The target was a flavodoxin-like domain-containing protein from Bacillota.

Target sequence: MINMILREEEIYMNNKLIVYYSLFQNTANLAFEIAVQTDGTLRELIPDKNYSFNYNTAVKEARNQIARGFCPKLISGNEPIDDYQTIFIGSPNWFKTLAPPVMSFLTKHDFSGKTIIPFCTHGGGGFGQIENDIARECSKSNILPGIAVNGAASLEEVTSWLKTIGYSQ

Starting minibinder sequence: MSLEERIRAFVRVAAKFVRQNKVSPEEALERLLSYFGFSSEPFAREYGGGEALSPSQAEELAALLEEELRR

Here is the predicted structure of the unmutated complex.
Amino acid sequence: MINMILREEEIYMNNKLIVYYSLFQNTANLAFEIAVQTDGTLRELIPDKNYSFNYNTAVKEARNQIARGFCPKLISGNEPIDDYQTIFIGSPNWFKTLAPPVMSFLTKHDFSGKTIIPFCTHGGGGFGQIENDIARECSKSNILPGIAVNGAASLEEVTSWLKTIGYSQ
Amino acid sequence: MSLEERIRAFVRVAAKFVRQNKVSPEEALERLLSYFGFSSEPFAREYGGGEALSPSQAEELAALLEEELRR
């Protein structure tokens, strides 16, 4: 009986998951800031072969994968999501859509009944199709307004957004 | 959020990162400092990632993380 109560309190206290893919740090930095402000749990998506750190090579590979609808195998990040009621899903904006590792995660889990909150970093294109892509893959979820950040997010920007959607601490 | 509160939140997130991703505390701290744009490297300011930490500041963060992991 006591163990059940303590387990439920622990789940309640840690019920926010922040899942993301990042190649060049901007999306990782935004994910980490969300985690700090929400006391959330970070989960990095790691594909079995990462993209080149050479920008032009990475762009070519990413464009090819997206055009083919290719979802790379994840060597990390596909752990169960059952214990999380809220899941923040973060991606860079690549050609107006999600980075393929994020799509891999979305296709492997049942998000029914969960609250899903998109976030992305971009170079001027905003969300593009990212919110629509997430809504399509999480059609039985409660999807809240996300944040799209041009480059680096400010603390105030993230704080204001989290208050607006009801996730400030 | 006060600076002290923010440091404590950082340490809690780092401890959860260690446990969730099954990485060493040293690896987690190195990666999380990079995410915040802090570095023990002098050129971190040049890339706009924040200020370089002094060796004593880095040791303090490592000690706080080690303490949190024991909870």
């Amino acid at each position: 009986m006591i163990n059940m109560i303590l387990r439920e309190e622990e789940i309640y206290m840690n019920n926010k998951l922040i899942v993301y893919y990042s190649l060049f740090q901007n999306t990782a930095n935004l994910a980490f800031e969300i985690a700090v402000q929400t006391d959330g749990t970070l989960r990095e998506l790691i594909p079995d072969k990462n993209y080149s750190f050479n920008y032009n090579t990475a762009v070519k590979e990413a464009r090819n994968q997206i055009a083919r609808g290719f979802c790379p195998k994840l060597i990390s990040g596909n752990e169960p999501i059952d214990d999380y009621q809220t899941i923040f899903i973060g991606s860079p904006n690549w050609f107006k859509t999600l980075a393929p590792p994020v799509m891999s995660f979305l296709t492997k889990h049942d998000f029914s009944g969960k609250t899903i909150i998109p976030f992305c970093t971009h170079g001027g294109g905003g969300f593009g199709q990212i919110e629509n892509d997430i809504a399509r893959e999480c059609s039985k979820s409660n999807i809240l307004p996300g944040i799209a950040v041009n480059g680096a997010a400010s603390l105030e920007e993230v704080t204001s957004w989290l208050k607006t959607i009801g996730y400030s601490q | 959020m006060s600076l002290e509160e923010r440091i404590r939140a950082f340490v809690r997130v780092a401890a959860k990162f260690v446990r969730q991703n099954k990485v060493s505390p040293e690896e987690a701290l190195e990666r999380l400092l990079s995410y915040f744009g802090f570095s023990s490297e002098p050129f971190a300011r040049e890339y706009g990632g924040g200020e370089a930490l002094s060796p004593s500041q880095a040791e303090e963060l490592a000690a706080l993380l080690e303490e949190e992991l024991r909870r």

All structures and binding effects were computed rather than measured, and these predictions may be mistaken.

## Step 1: R6L+K16L+F36W

In the starting binder, Arg6 formed a salt bridge with target Glu33, Lys16 bonded to the side chain and backbone of target Asp39, and Phe36 rested against target Phe32. Swapping all three was predicted to be harmful, and the start remained the running best. The variant could not be placed reliably on the target. Losing the charge pairs was a plausible cause, although no single swap could be blamed.

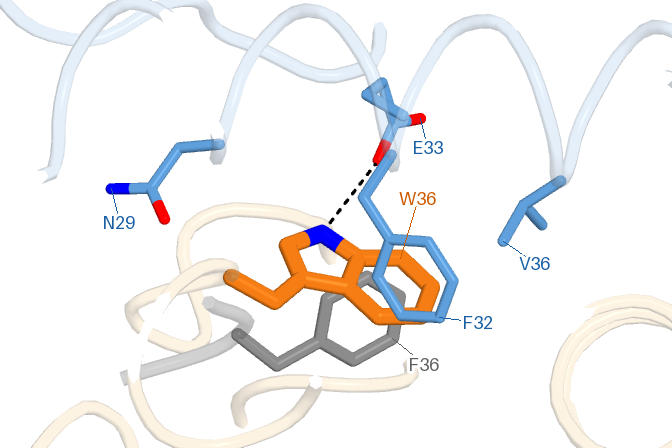
F36W near target Asn29, Phe32, Glu33 and Val36, with the old side chain in gray, the new one in orange and target residues in blue. In every panel, a dashed line is a polar contact in that particular model; only those that persist from model to model count as bonds in the text.

## Step 2: F17V

Phe17, on the binder's first helix, lay against target Leu42. Shortening it to valine was predicted to be harmful. No dependable binding geometry emerged, perhaps because valine, though hydrophobic, could not reach the leucine.

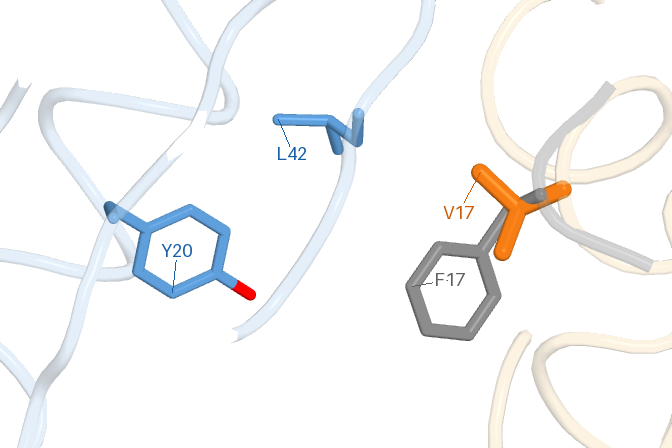
F17V with target Tyr20 and Leu42.

## Step 3: F36M

On the binder's second helix, methionine replaced Phe36, which touched target Phe32. The prediction was a harmless swap with no gain, so it was not kept. Methionine met the same target ring, suggesting that a flexible nonpolar chain could stand in for an aromatic one here.

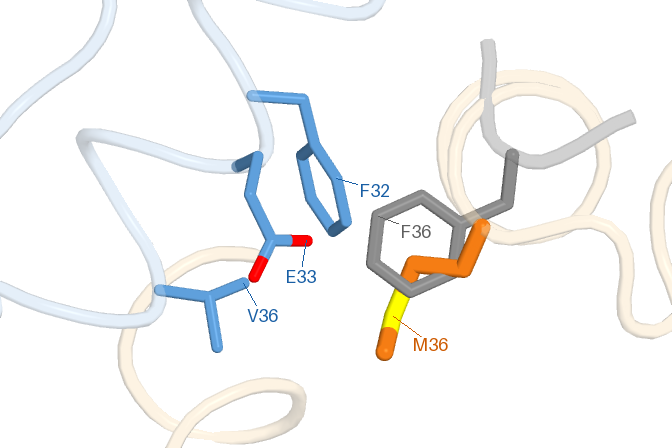
F36M with target Phe32, Glu33 and Val36.

## Step 4: S40N

Binder Ser40 sat in a loop and had no lasting contact with the target. Asparagine there was predicted to be harmful and left the binder's placement uncertain. The contacts did not explain this result.

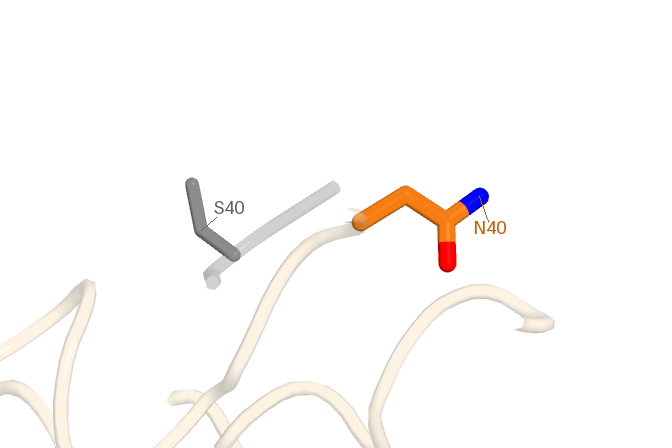
S40N laid onto the earlier design's pose, with no target residue close enough to draw.

## Step 5: V13K

Val13, on the binder's first helix, nestled among target Phe32, Ala35, Val36 and Leu42. The swap to lysine was predicted to be harmful. No convincing complex formed in the model, probably because this hydrophobic patch suited neither the length nor the charge of lysine.

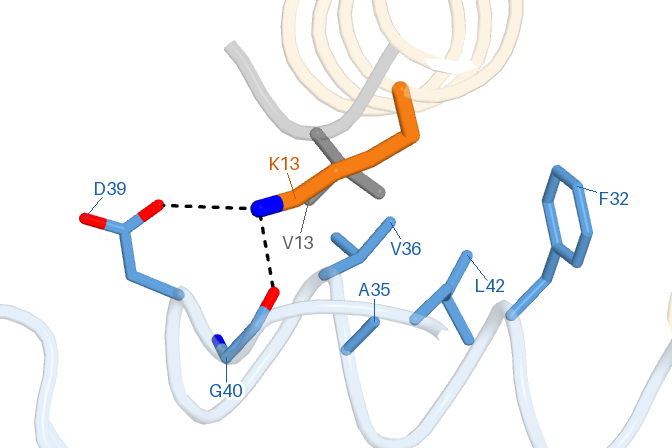
V13K with target Phe32, Ala35, Val36 and Leu42.

## Step 6: R31N+Y35G+F36I

These swaps altered the binder's second helix, where Arg31 paired with target Glu44 and Phe36 touched target Phe32. Binder Tyr35 hydrogen-bonded to target Tyr20 and leaned on target Ala28 and Phe32. Together the swaps were predicted to be harmful, leaving the binding mode unresolved. Removing a salt bridge and two aromatic rings may have cost too much contact, and glycine also tends to destabilize helices.

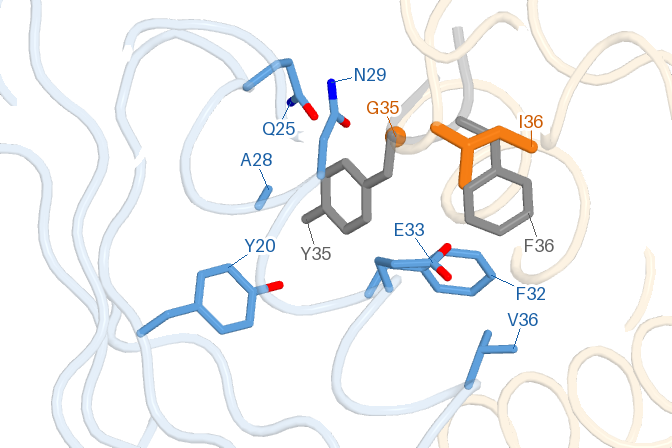
Y35G and F36I with target Tyr20, Ala28, Phe32 and their neighbors.

## Step 7: R6K

Lysine replaced binder Arg6, the salt-bridge partner of target Glu33. This was predicted to be harmful, and the variant had no well-defined position on the target. Positive charge alone was apparently insufficient, and arginine's longer reach and broader hydrogen-bonding group may have mattered.

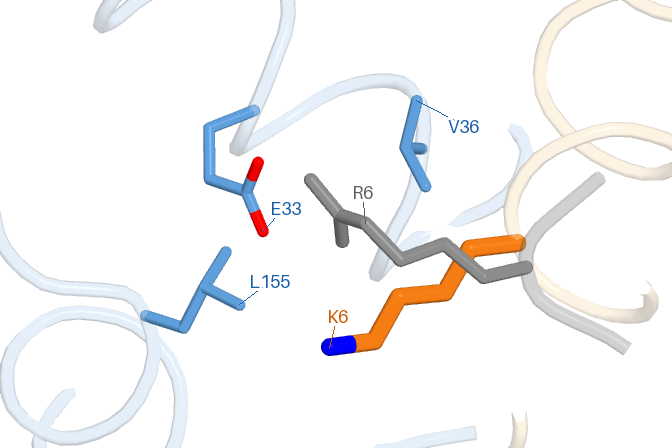
R6K laid onto the earlier design's pose, with target Glu33, Val36 and Leu155.

## Step 8: R12E

Arg12, on the binder's first helix, formed a salt bridge with target Asp39. Reversing its charge came out as harmful in the prediction. The complex could not be modelled with confidence, likely because attraction to the aspartate had become repulsion.

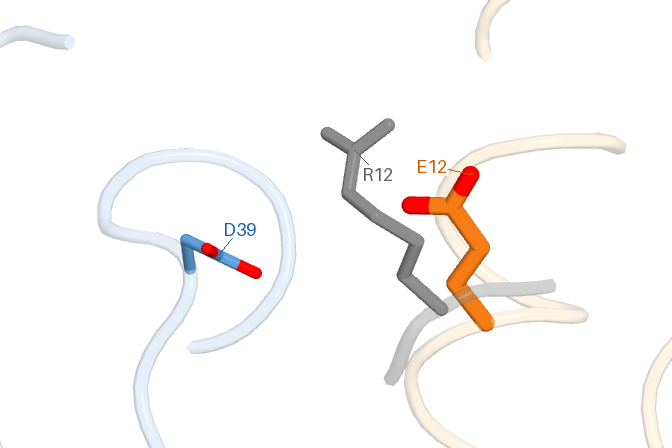
R12E with target Asp39.

## Step 9: Q20E

Further along the same helix, binder Gln20 only grazed target Thr41, Leu42, Arg43 and Tyr84. Glutamate was predicted to be very helpful, and this variant replaced the start as the running best.

Binder Glu20 settled against target Thr41 and Arg43 and formed a salt bridge with the arginine. Binder Asn21 gained hydrogen bonds to the backbone of target Leu42 and Glu44, and binder Tyr35 reached target Asn29. The new charge pair probably anchored the helix along this target strand, outweighing the like charge of nearby target Glu79.

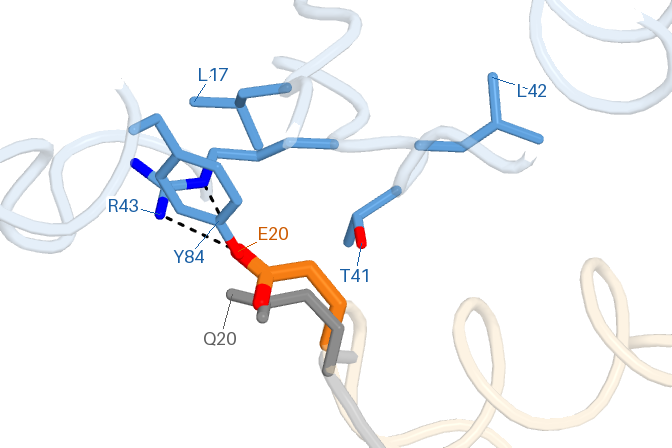
Q20E with target Thr41, Leu42, Arg43 and Tyr84.

## Step 10: A9S

Ala9, on the binder's first helix, made marginal contact with target Val36. Serine was predicted to be harmful and was not adopted. It pressed more closely against the valine and the binder shifted, possibly because a polar hydroxyl fitted poorly beside that nonpolar side chain.

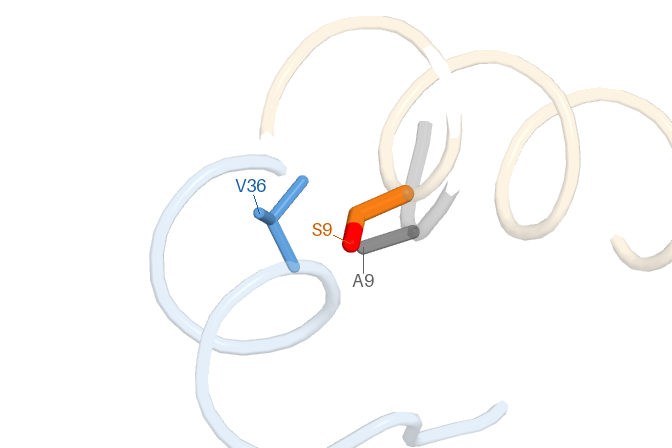
A9S with target Val36.

## Step 11: F10I

The neighboring binder residue, Phe10, lightly brushed target Phe32 and Val36. A swap to isoleucine was predicted to be helpful and joined Q20E in the running best. Ile10 made firm contact with target Val36, suggesting that its compact, branched shape fitted the target helix better than the ring had.

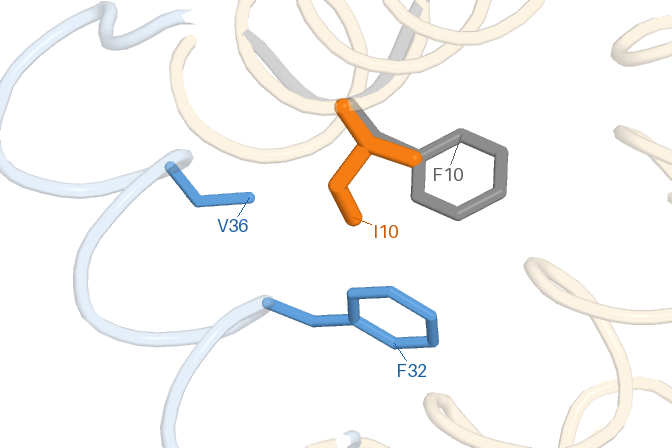
F10I with target Phe32 and Val36.

## Step 12: N21Q

Binder Asn21 hydrogen-bonded to the backbone of target Leu42 and Glu44. Lengthening it to glutamine was predicted to be neutral, so the running best stood. Gln21 lost the bond to target Leu42, but both bonded to and rested against target Glu44 and added a hydrogen bond to target Ser76. The exchange appeared to be roughly even.

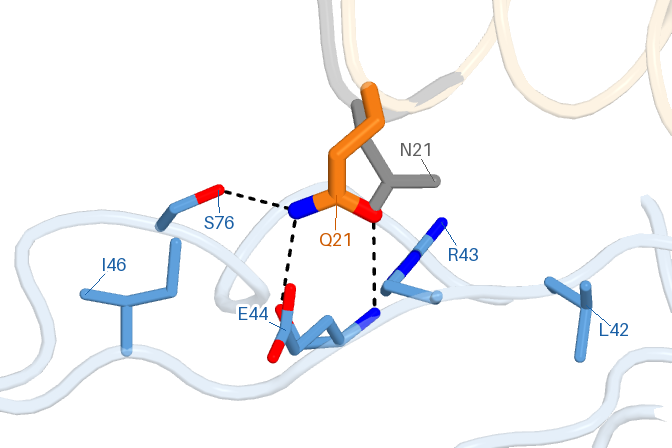
N21Q with target Leu42, Glu44 and Ser76.

## Step 13: Y35I+F38R+E46A

Binder Tyr35 by now lay across target Asn29, Phe32 and Glu33, with a hydrogen bond to the last. Binder Phe38 and Glu46, on the second and third helices, had no persistent target contact. The combination was predicted to be harmless but offered no advantage and was set aside.

The binder shifted, and its Ile35 retained target Asn29 and Phe32 while the other two new residues stayed out of the interface. Nonpolar bulk may have supplied much of what tyrosine offered, although Y35I was not tested alone.

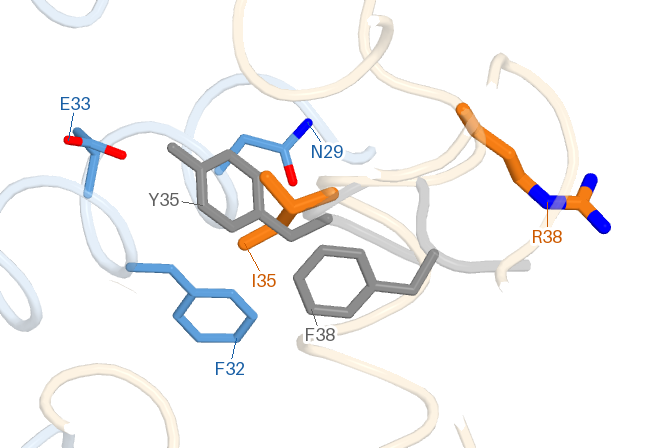
Y35I and F38R with target Asn29, Phe32 and Glu33.

## Step 14: N21Q+L32M+F36M

Before these swaps, binder Asn21 bonded to the backbone of target Leu42 and Glu44. On the binder's second helix, Leu32 had no stable target contact and Phe36 touched target Val36. The set was predicted to be helpful, and all three swaps entered the running best.

In a shifted pose, binder Gln21 engaged target Glu44 and Ser76, while binder Met36 left the interface. Binder Met32, Ile10 and Val13 all gained contact with target Phe32, and binder Lys16 bonded to the backbone of target Gly40. Binder Glu20 moved clear of target Glu79, although binder Arg31 lost its salt bridge with target Glu44. Closer packing around target Phe32 plausibly drove the gain. N21Q and F36M had each been neutral earlier, but L32M was never tried alone and could not take sole credit.

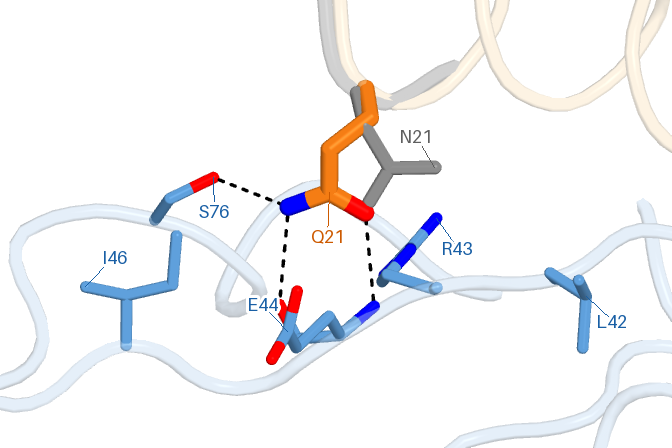
N21Q with target Leu42, Arg43, Glu44 and Ser76.

## Step 15: Q21R

Arginine replaced binder Gln21, which hydrogen-bonded to target Ser76 and the backbone of target Glu44. The predicted effect was severely harmful. Arg21 kept only the serine bond. Elsewhere, binder Lys16 lost target Gly40, binder Glu20 no longer lay against target Arg43, and binder Arg31 traded contact with target Ala28 for a salt bridge with target Glu44. The long, charged side chain probably could not hold the strand backbone as an amide did, and unsettled its neighbors.

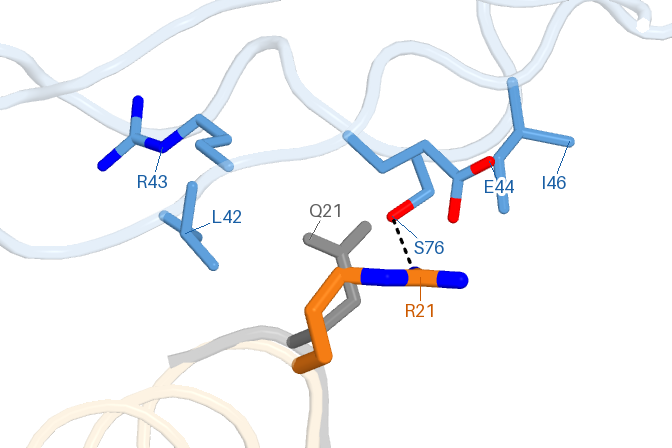
Q21R with target Arg43, Glu44 and Ser76.

## Step 16: I10L

Binder Ile10 sat against target Phe32 and Val36. Its isomer leucine was predicted to be harmful, so isoleucine stayed. Leu10 touched the same residues, but binder Val13 lost target Val36 and binder Glu20 lost its packing and salt bridge with target Arg43. New contacts from binder Phe17 and Arg31, to target Phe32 and Glu44 respectively, apparently did not compensate. The different branching may have changed how the whole helix was seated.

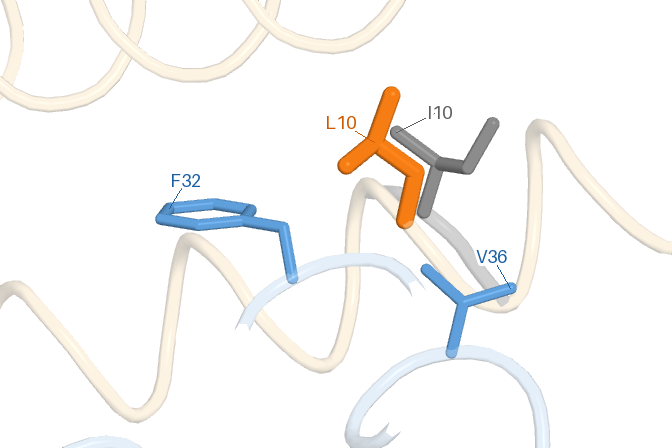
I10L with target Phe32 and Val36.

## Step 17: Q21N

This swap returned binder Gln21, which contacted target Glu44 and Ser76, to asparagine. It was predicted to be harmless without improving the design, and glutamine was retained. Asn21 again bonded to the backbone of target Leu42 and Glu44, while binder Glu20 came near target Glu79 once more. The two amides seemed interchangeable, implying that the gain in step 14 came mainly from one or both methionines.

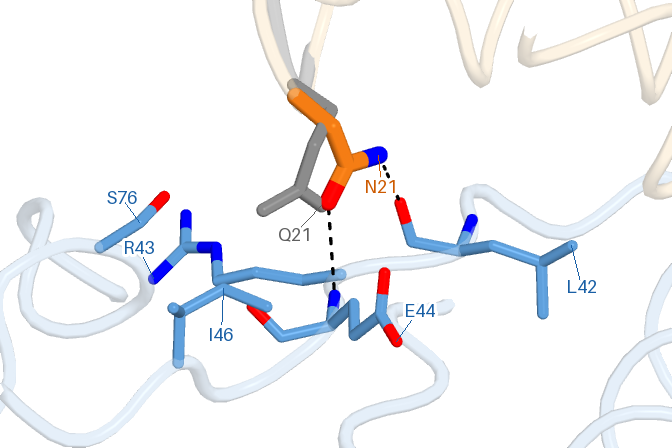
Q21N with target Leu42, Glu44 and Ser76.

## Step 18: V13Y

Binder Val13 occupied the patch formed by target Phe32, Ala35, Val36 and Leu42. Tyrosine was predicted to be highly harmful, and no credible docked arrangement remained. As with lysine in step 5, the site appeared unable to accept a larger side chain with a polar end.

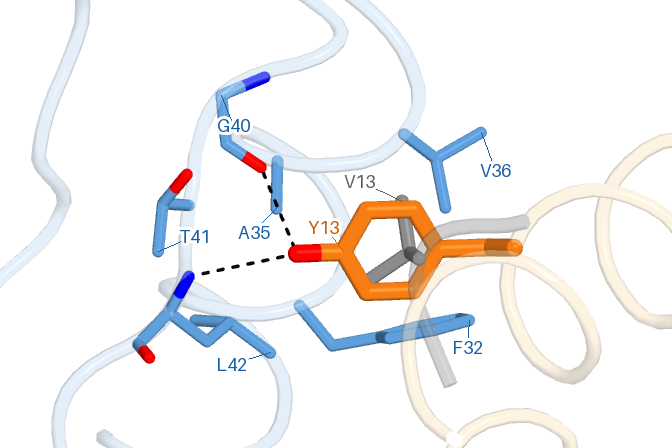
V13Y with target Phe32, Ala35, Val36 and Leu42.

## The final design

The overall best was the design from step 14, carrying F10I+Q20E+N21Q+L32M+F36M. It was predicted to be far better than the start, and its interface was modelled with confidence.

Final sequence: MSLEERIRAIVRVAAKFVREQKVSPEEALERMLSYMGFSSEPFAREYGGGEALSPSQAEELAALLEEELRR

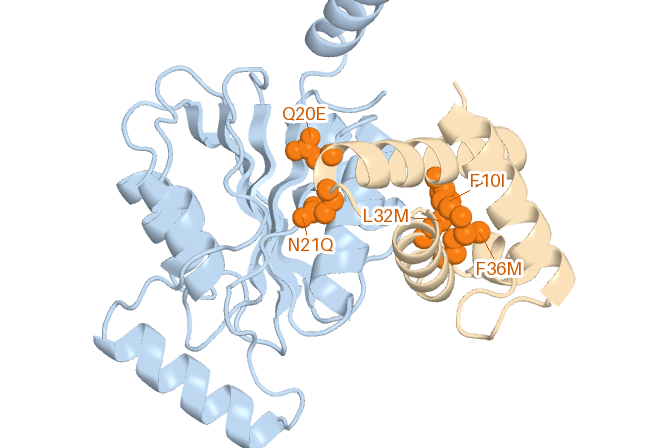
The whole final complex, with the target in pale blue, the binder in pale orange and side chains that differ from the start as orange spheres.

## What the predictions favored

The predictions favored close-fitting nonpolar side chains over target Phe32, Ala35, Val36 and Leu42. On the binder's first helix, that meant a small valine at position 13, isoleucine rather than leucine or phenylalanine at 10, and phenylalanine rather than valine at 17. From the second helix, binder Arg31, Met32 and Tyr35 also covered target Phe32, while Arg31, Ser34 and Tyr35 supplied hydrogen bonds along the target helix. Binder position 36 accepted either phenylalanine or methionine.

Around this core, the favored charges complemented the target's: binder Arg6 faced target Glu33, binder Arg12 and Lys16 faced target Asp39, and binder Glu20, which brought the largest predicted gain, faced target Arg43. Binder position 21 suited a neutral amide able to bond to the target strand's backbone.

The predictions disfavored bulk or charge at binder position 13, glutamate at 12, arginine at 21 and serine at 9. Even mild-looking swaps such as R6K, or S40N away from the interface, were predicted to be harmful.